# Designing a minibinder against 4-carboxymuconolactone decarboxylase

The target is bacterial 4-carboxymuconolactone decarboxylase/3-oxoadipate enol-lactonase.

Target sequence: MDDKEAAKRTRDTANLYFKGVKNEDKPYGLWQHFDKELAKDMSLYITGRMYSREKIPHPTRQLVTVAALAVLSRPEELKLHIHAALNVGCTAEEVAEVIFQTSIYGGVPSANTALKVLKTVMEERDEIKES

Starting binder: GRTIEDLFFSLVEDFTKEEIKRLKKLYKKYRKKLKEFYGDEADEIYDSKTGKFSNEGLMDLTIFLWLHGIDLDDN

Folding the sequences together gives this model.
Amino acid sequence: MDDKEAAKRTRDTANLYFKGVKNEDKPYGLWQHFDKELAKDMSLYITGRMYSREKIPHPTRQLVTVAALAVLSRPEELKLHIHAALNVGCTAEEVAEVIFQTSIYGGVPSANTALKVLKTVMEERDEIKES
Amino acid sequence: GRTIEDLFFSLVEDFTKEEIKRLKKLYKKYRKKLKEFYGDEADEIYDSKTGKFSNEGLMDLTIFLWLHGIDLDDN
Repeated sequence: MDDKEAAKRTRDTANLYFKGVKNEDKPYGLWQHFDKELAKDMSLYITGRMYSREKIPHPTRQLVTVAALAVLSRPEELKLHIHAALNVGCTAEEVAEVIFQTSIYGGVPSANTALKVLKTVMEERDEIKES
Repeated sequence: GRTIEDLFFSLVEDFTKEEIKRLKKLYKKYRKKLKEFYGDEADEIYDSKTGKFSNEGLMDLTIFLWLHGIDLDDN
């Protein structure tokens, strides 16, 4: 995949996943503060070459991502990817179901943390919709 | 204003009049390089008769600027 195609996929997938998400909450926004070229390379790789892949649909891809982040107990990254899952058509009920199952592997405290993140995201999106 | 990085990750429908004005200047400055980069598709970026970009043209222009590290303020 040449850089032109990777950039197009980066833009399209980022807009799909992260519409309505503050730029400061995205990894690109953080990394560009320190190194713009590295932030670009990261976005081309992660979003353009990985997340844009079509072997599984975007809802499935983001539920897999939610599961991994819930088990690792990474609440800041999880918040971003719960937004992405909802943006691509997953329901909050589907996200919760995935988190419930991760308790088998990551334990109840990690699942509790992940459920709190889901609740926060649901509240933020209700406020955005009401305004 | 916003940087080229901000525009790259934004919806083209949300670009301001000032941002469009700056992008027009950059299109004119880089027209030959855009033609080299995109070939004949570069002819669809900007319509000189209407003075307007297509939405796809704005996306193509911002991809080019972002990849080449060209800032929105580049004269």

All structures and binding changes here come from a model's predictions for each variant, not from measurements.

## The binder's helices and first loop

What does S10->G do in the loop after the binder's helix 1?

Result: Predicted affinity rises, and this design becomes the template, the base for further substitutions. Serine and glycine both only graze target N15, so the contacts do not explain the gain. Glycine may let the loop bend more comfortably.

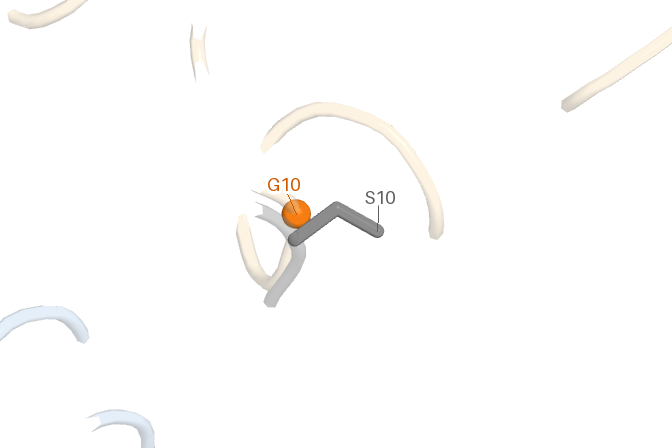
S10->G, with no target residue near enough to draw; close-ups show old side chains in gray, new ones in orange and target residues in blue. Each close-up shows one of several predicted models, with close polar atoms joined by dashes; the description keeps to bonds found in a majority of the models.

How does E5->A + M59->E + W66->F + G69->L, spanning helix 1, helix 4 and a later loop, compare?

Result: The set is predicted to be neutral, so the template stays. Binder E59 forms a salt bridge with target R11, and L69 rests against target E37 and K40. However, F66 lacks tryptophan's hydrogen bonds to target Y28 and K40 and covers less surface. Gains and losses may cancel.

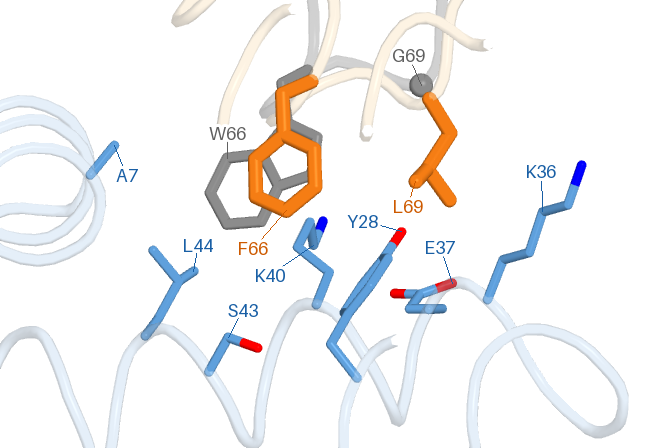
W66->F and G69->L with target Y28, E37, K40 and L44.

What happens with F9->E in helix 1?

Result: Computed binding goes down sharply. Binder F9 lies against target A14 and Y28, and glutamate trades those contacts for a salt bridge to target K26. The charge pair apparently cannot replace a ring on this nonpolar patch.

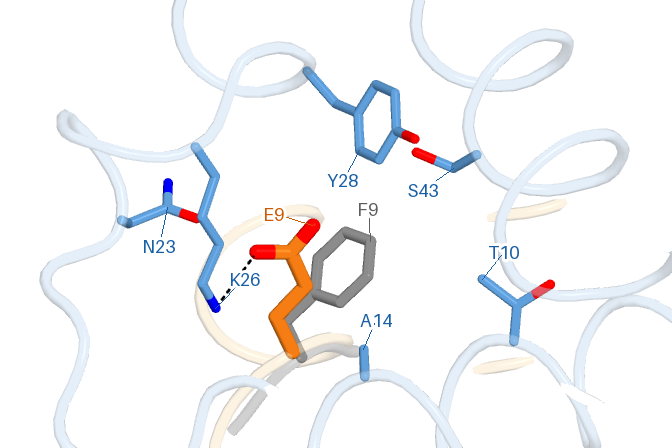
F9->E with target A14, K26 and Y28.

What about Y38->W + M59->I, in helices 2 and 4?

Result: The pair is predicted to stabilize the complex, and both substitutions enter the template. Binder W38 reaches target K8 as well as K4, while I59 stays against target R11 without methionine's backbone hydrogen bond. The broader ring may suit the lysines' nonpolar stems, but neither substitution is tested alone.

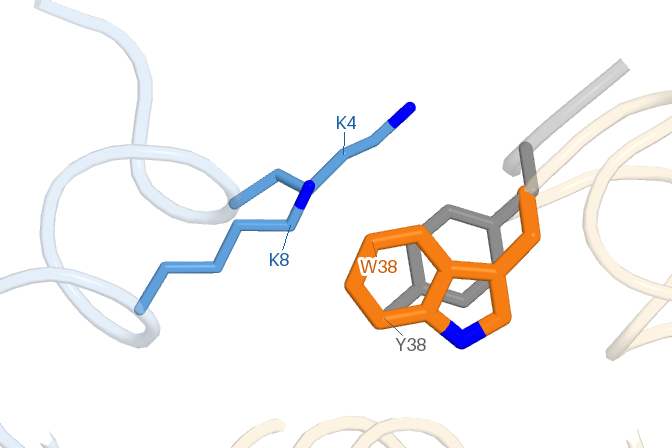
Y38->W with target K4 and K8.

## Helix 1 and the adjoining loop

How does the loop respond to V12->F?

Result: This variant is less likely to bind, by the model. Like valine, the ring only skims target R11. Nearby, binder L11 gains contact with target N15 and K19, so the contacts offer no clear reason for the decline.

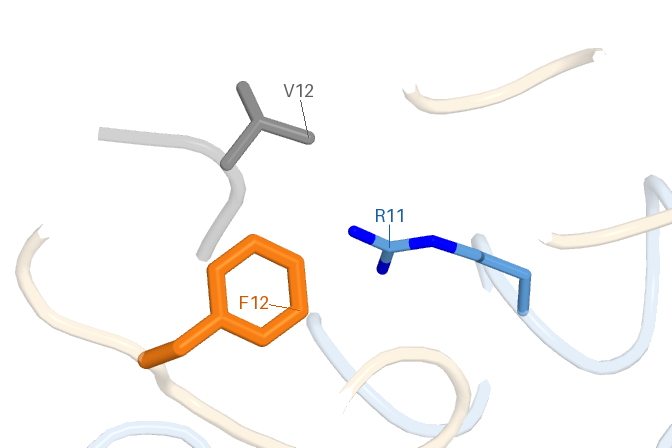
V12->F near target R11, with the old binder laid onto the new pose.

What comes of E5->S + F9->W + L11->T + I59->E?

Result: Predicted affinity falls. Binder S5 hydrogen-bonds to target Y28, and W9 adds target T10 and S43 to the contacts phenylalanine makes. Yet T11 loses its light touch on target N15, and E59 forms no salt bridge with target R11 this time. No single substitution can be blamed.

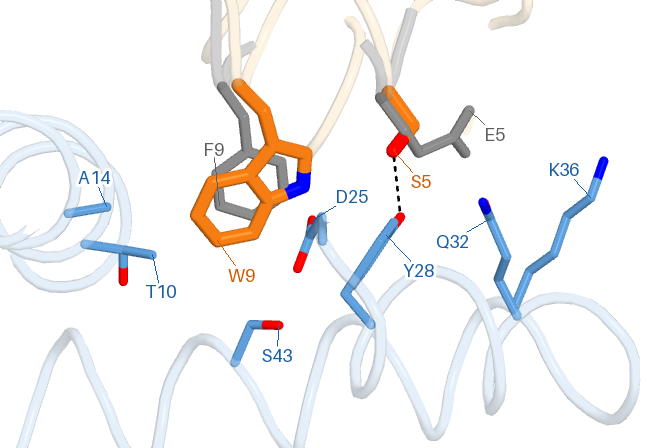
F9->W and E5->S with target T10, A14, Y28 and S43.

How does helix 1 fare with E5->Y + F8->L?

Result: The pair is predicted to be strongly deleterious. Binder Y5 extends from target Y28 to Q32, but L8 keeps only target R11, losing the ring's contact with T10. The binder shifts, and its W66 loses a backbone hydrogen bond to target K40. The ring at position 8 may help seat the helix.

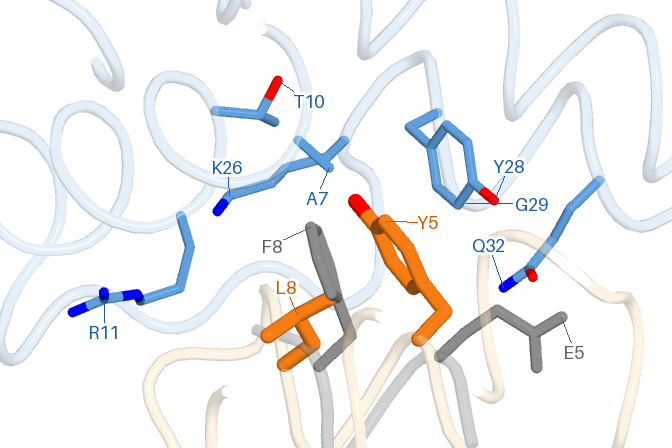
E5->Y and F8->L with target T10, R11, Y28 and Q32.

What is the effect of F8->Y + F9->L?

Result: Computed binding drops steeply. Binder Y8 hydrogen-bonds to the backbone of target A7 but leaves T10, while L9 holds target Y28 and loses A14. The new polar contacts probably fail to repay the lost nonpolar fit.

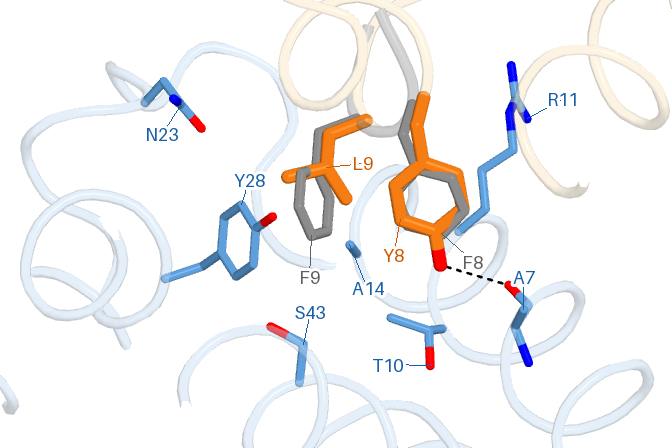
F8->Y and F9->L with target A7, T10, A14 and Y28.

Where does F9->Q + V12->Y lead?

Result: By the model, this variant is far less likely to bind. Binder Q9 merely brushes the target's A14 and Y28 patch, and Y12 finds no lasting partner. As with glutamate, a polar side chain seems a poor substitute for the ring.

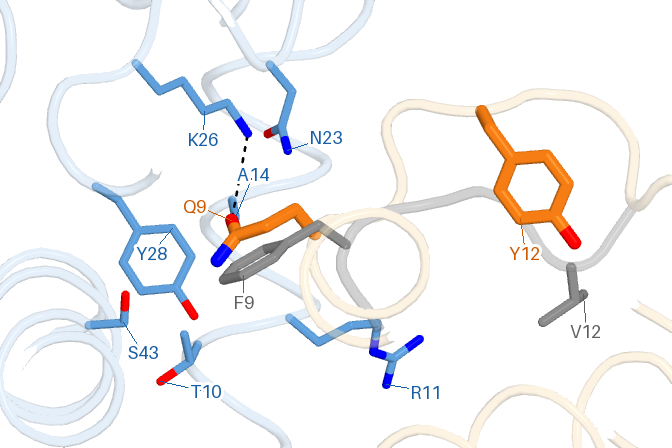
F9->Q and V12->Y with target R11, A14 and Y28.

What does F9->V do by itself?

Result: It is predicted to destabilize the complex. Valine keeps target A14 but no longer reaches Y28, and binder W66 loses its hydrogen bonds to target Y28 and K40. Being nonpolar appears insufficient here without the reach of a ring.

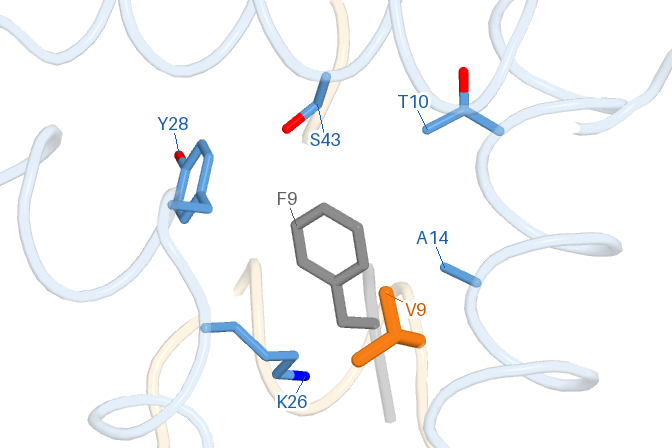
F9->V with target A14 and Y28.

## Helix 4, the loops and position 9

How does helix 4 take I59->Y + I63->Q?

Result: Predicted affinity falls a long way. In the template, these isoleucines lie against target R11 and K8, respectively. The model cannot place the variant reliably, so its contacts are unknown. Added bulk or polarity may spoil the fit.

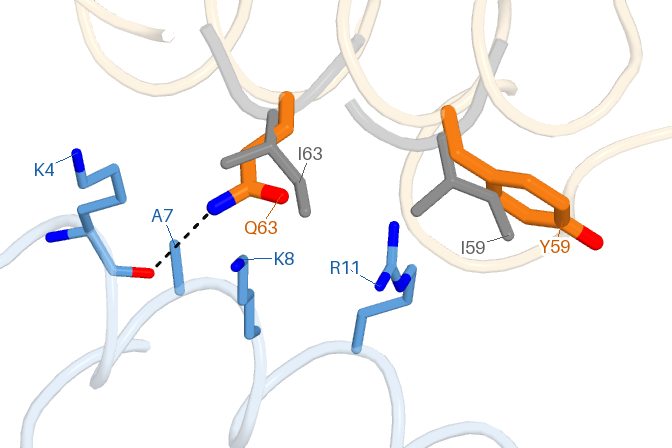
I59->Y and I63->Q with target K8 and R11.

What follows from E5->A + L11->V + I63->P + H68->Y?

Result: The combination is predicted to destabilize the complex severely. Binder A5 still meets target Y28, V11 meets target K19, and Y68, like histidine, hardly reaches target K40. Binder P63 leaves target K8 for A7 and R11. Proline may distort helix 4, though its effect is not isolated.

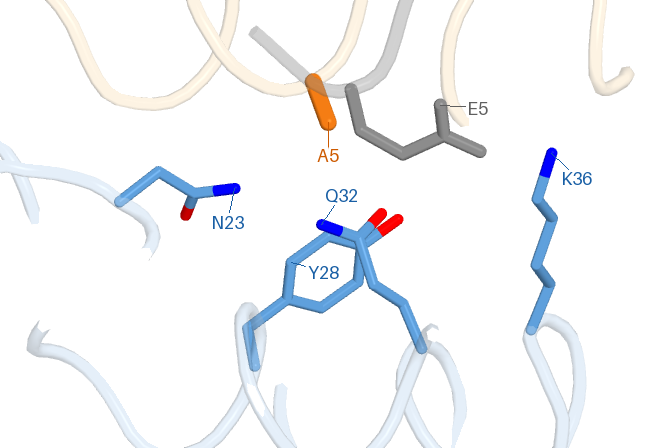
E5->A with target Y28, Q32 and K36.

What does the loop substitution L11->R do?

Result: Computed binding goes far down, and no dependable pose emerges. Leucine only grazes target N15, so that contact explains little. Repulsion from the target's nearby R11 and K19 is one possibility.

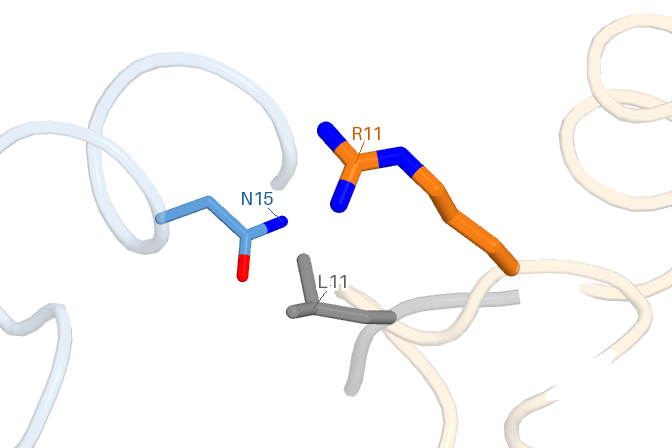
L11->R near target N15, with the variant laid onto the earlier design's pose.

What about G69->A, just after helix 4?

Result: It is predicted to be deleterious. Glycine lightly touches target K40, and alanine adds a faint contact with E37. This does not explain the loss, and simple crowding seems unlikely, since the larger leucine appears here in a neutral combination.

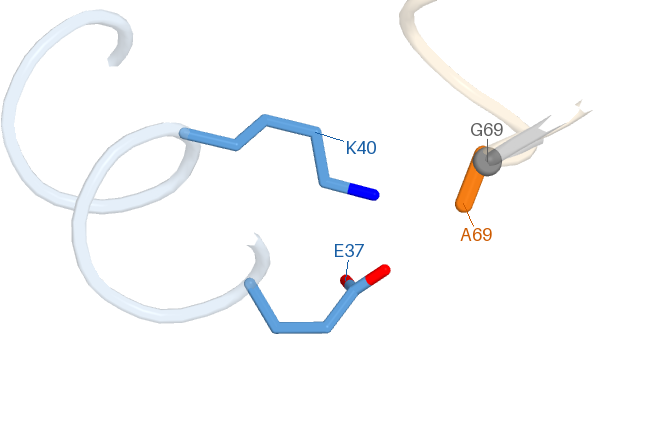
G69->A with target E37 and K40.

How does F9->M compare with the template?

Result: Predicted affinity falls sharply. Methionine keeps target A14 but loses Y28, and binder W66 again gives up its backbone hydrogen bond to target K40. A flexible nonpolar chain seems unable to stand in for the flat ring.

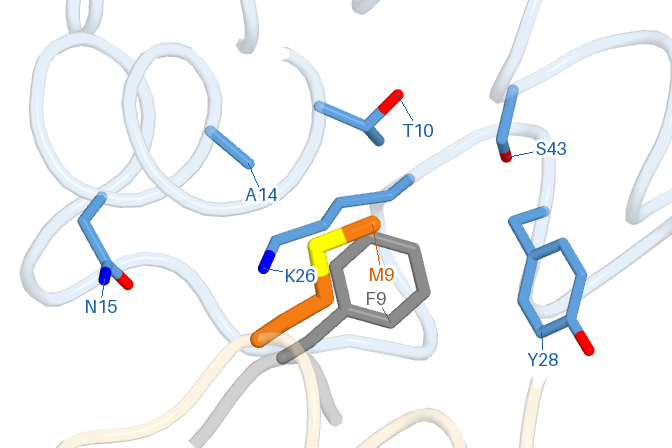
F9->M with target A14 and Y28.

## Position 5 and helix 2

What results from E5->S + F37->P + W38->Y + H68->Q?

Result: The model rates this variant less likely to bind. Binder S5 hydrogen-bonds to target Y28, but Q68 drifts clear of target K40. In helix 2, P37 keeps only a backbone hydrogen bond to target K4, and Y38 loses target K8. Thinner coverage of those lysines may contribute.

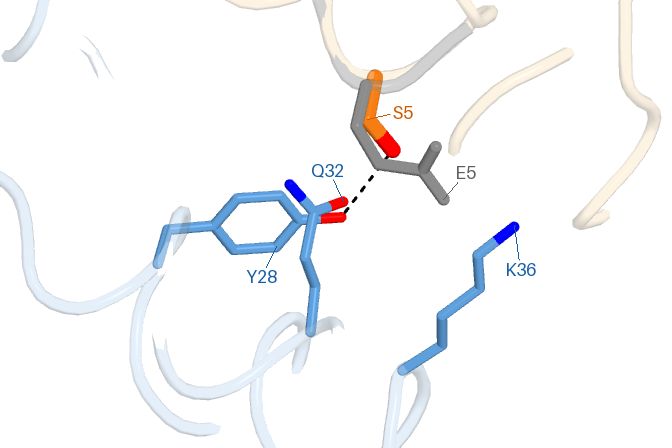
E5->S with target Y28, Q32 and K36.

How does E5->D + G10->S + K33->R + W38->Y fare?

Result: Computed binding goes down. Binder D5 hydrogen-bonds to target Y28, S10 remains peripheral, and R33 has no steady partner. Binder Y38 again misses target K8, and F37 loses its hydrogen bond to target K4. Undoing two earlier substitutions may account for the decline.

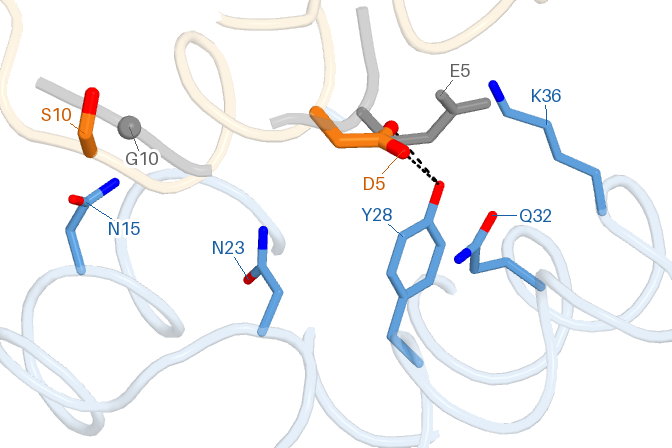
E5->D and G10->S with target N15 and Y28.

What happens with E5->W + L11->P + K33->R + E56->Q?

Result: The set is predicted to be beneficial and becomes the template. Where glutamate meets only target Y28, binder W5 also covers Q32, A39 and K40, although W66 loses its hydrogen bonds to Y28 and K40. Binder P11 sits at the edge, while R33 and Q56 make no lasting target contact. The broad new ring is a plausible cause, but it is not tested alone.

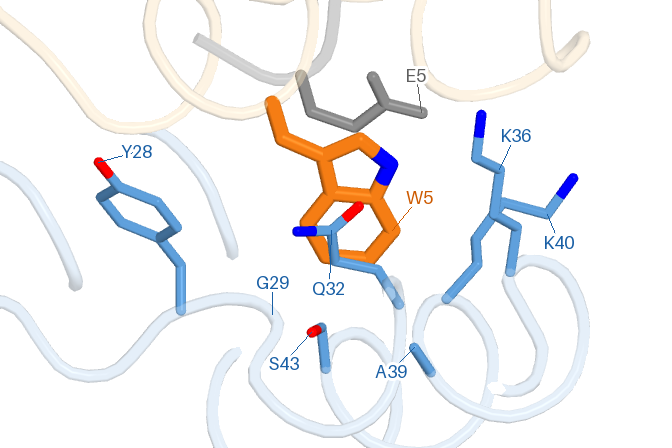
E5->W with target Y28, Q32, A39 and K40.

## What the target wants

The best design carries E5->W + S10->G + L11->P + K33->R + Y38->W + E56->Q + M59->I. Its interface is confidently modelled, and it is predicted to bind far better than the start.

Final binder: GRTIWDLFFGPVEDFTKEEIKRLKKLYKKYRKRLKEFWGDEADEIYDSKTGKFSNQGLIDLTIFLWLHGIDLDDN

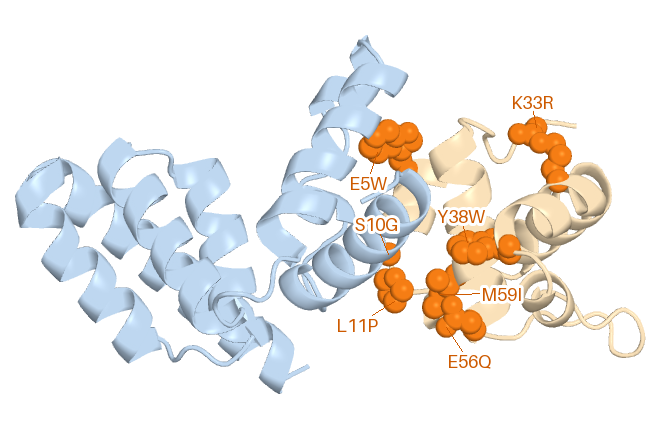
The final complex, with the target pale blue, the binder pale orange and side chains that differ from the start as orange spheres.

The predictions favor aromatic rings on the binder's helix 1. The clearest case is F9, against target T10, A14 and Y28: every variant replacing it loses predicted affinity. Binder F8 covers target T10 and R11, and W5 spans target Y28 to K40, though both are judged only from combinations. In the following loop, the model prefers glycine to serine at position 10.

Elsewhere, the favored design lays nonpolar side chains along the target's lysines and arginine. Binder F37 and W38 cover target K4, W38 and I63 meet K8, and I59 meets R11. Binder W66 sits against target K40, S43 and L44, with L67 against D3 and A7.

The predictions argue against polar or nonaromatic residues at binder position 9, arginine at 11, phenylalanine at 12 and alanine at 69. Replacing I63 also looks risky, although it never changes alone. Extra salt bridges and hydrogen bonds repeatedly bring no predicted gain when nonpolar contact is lost alongside them.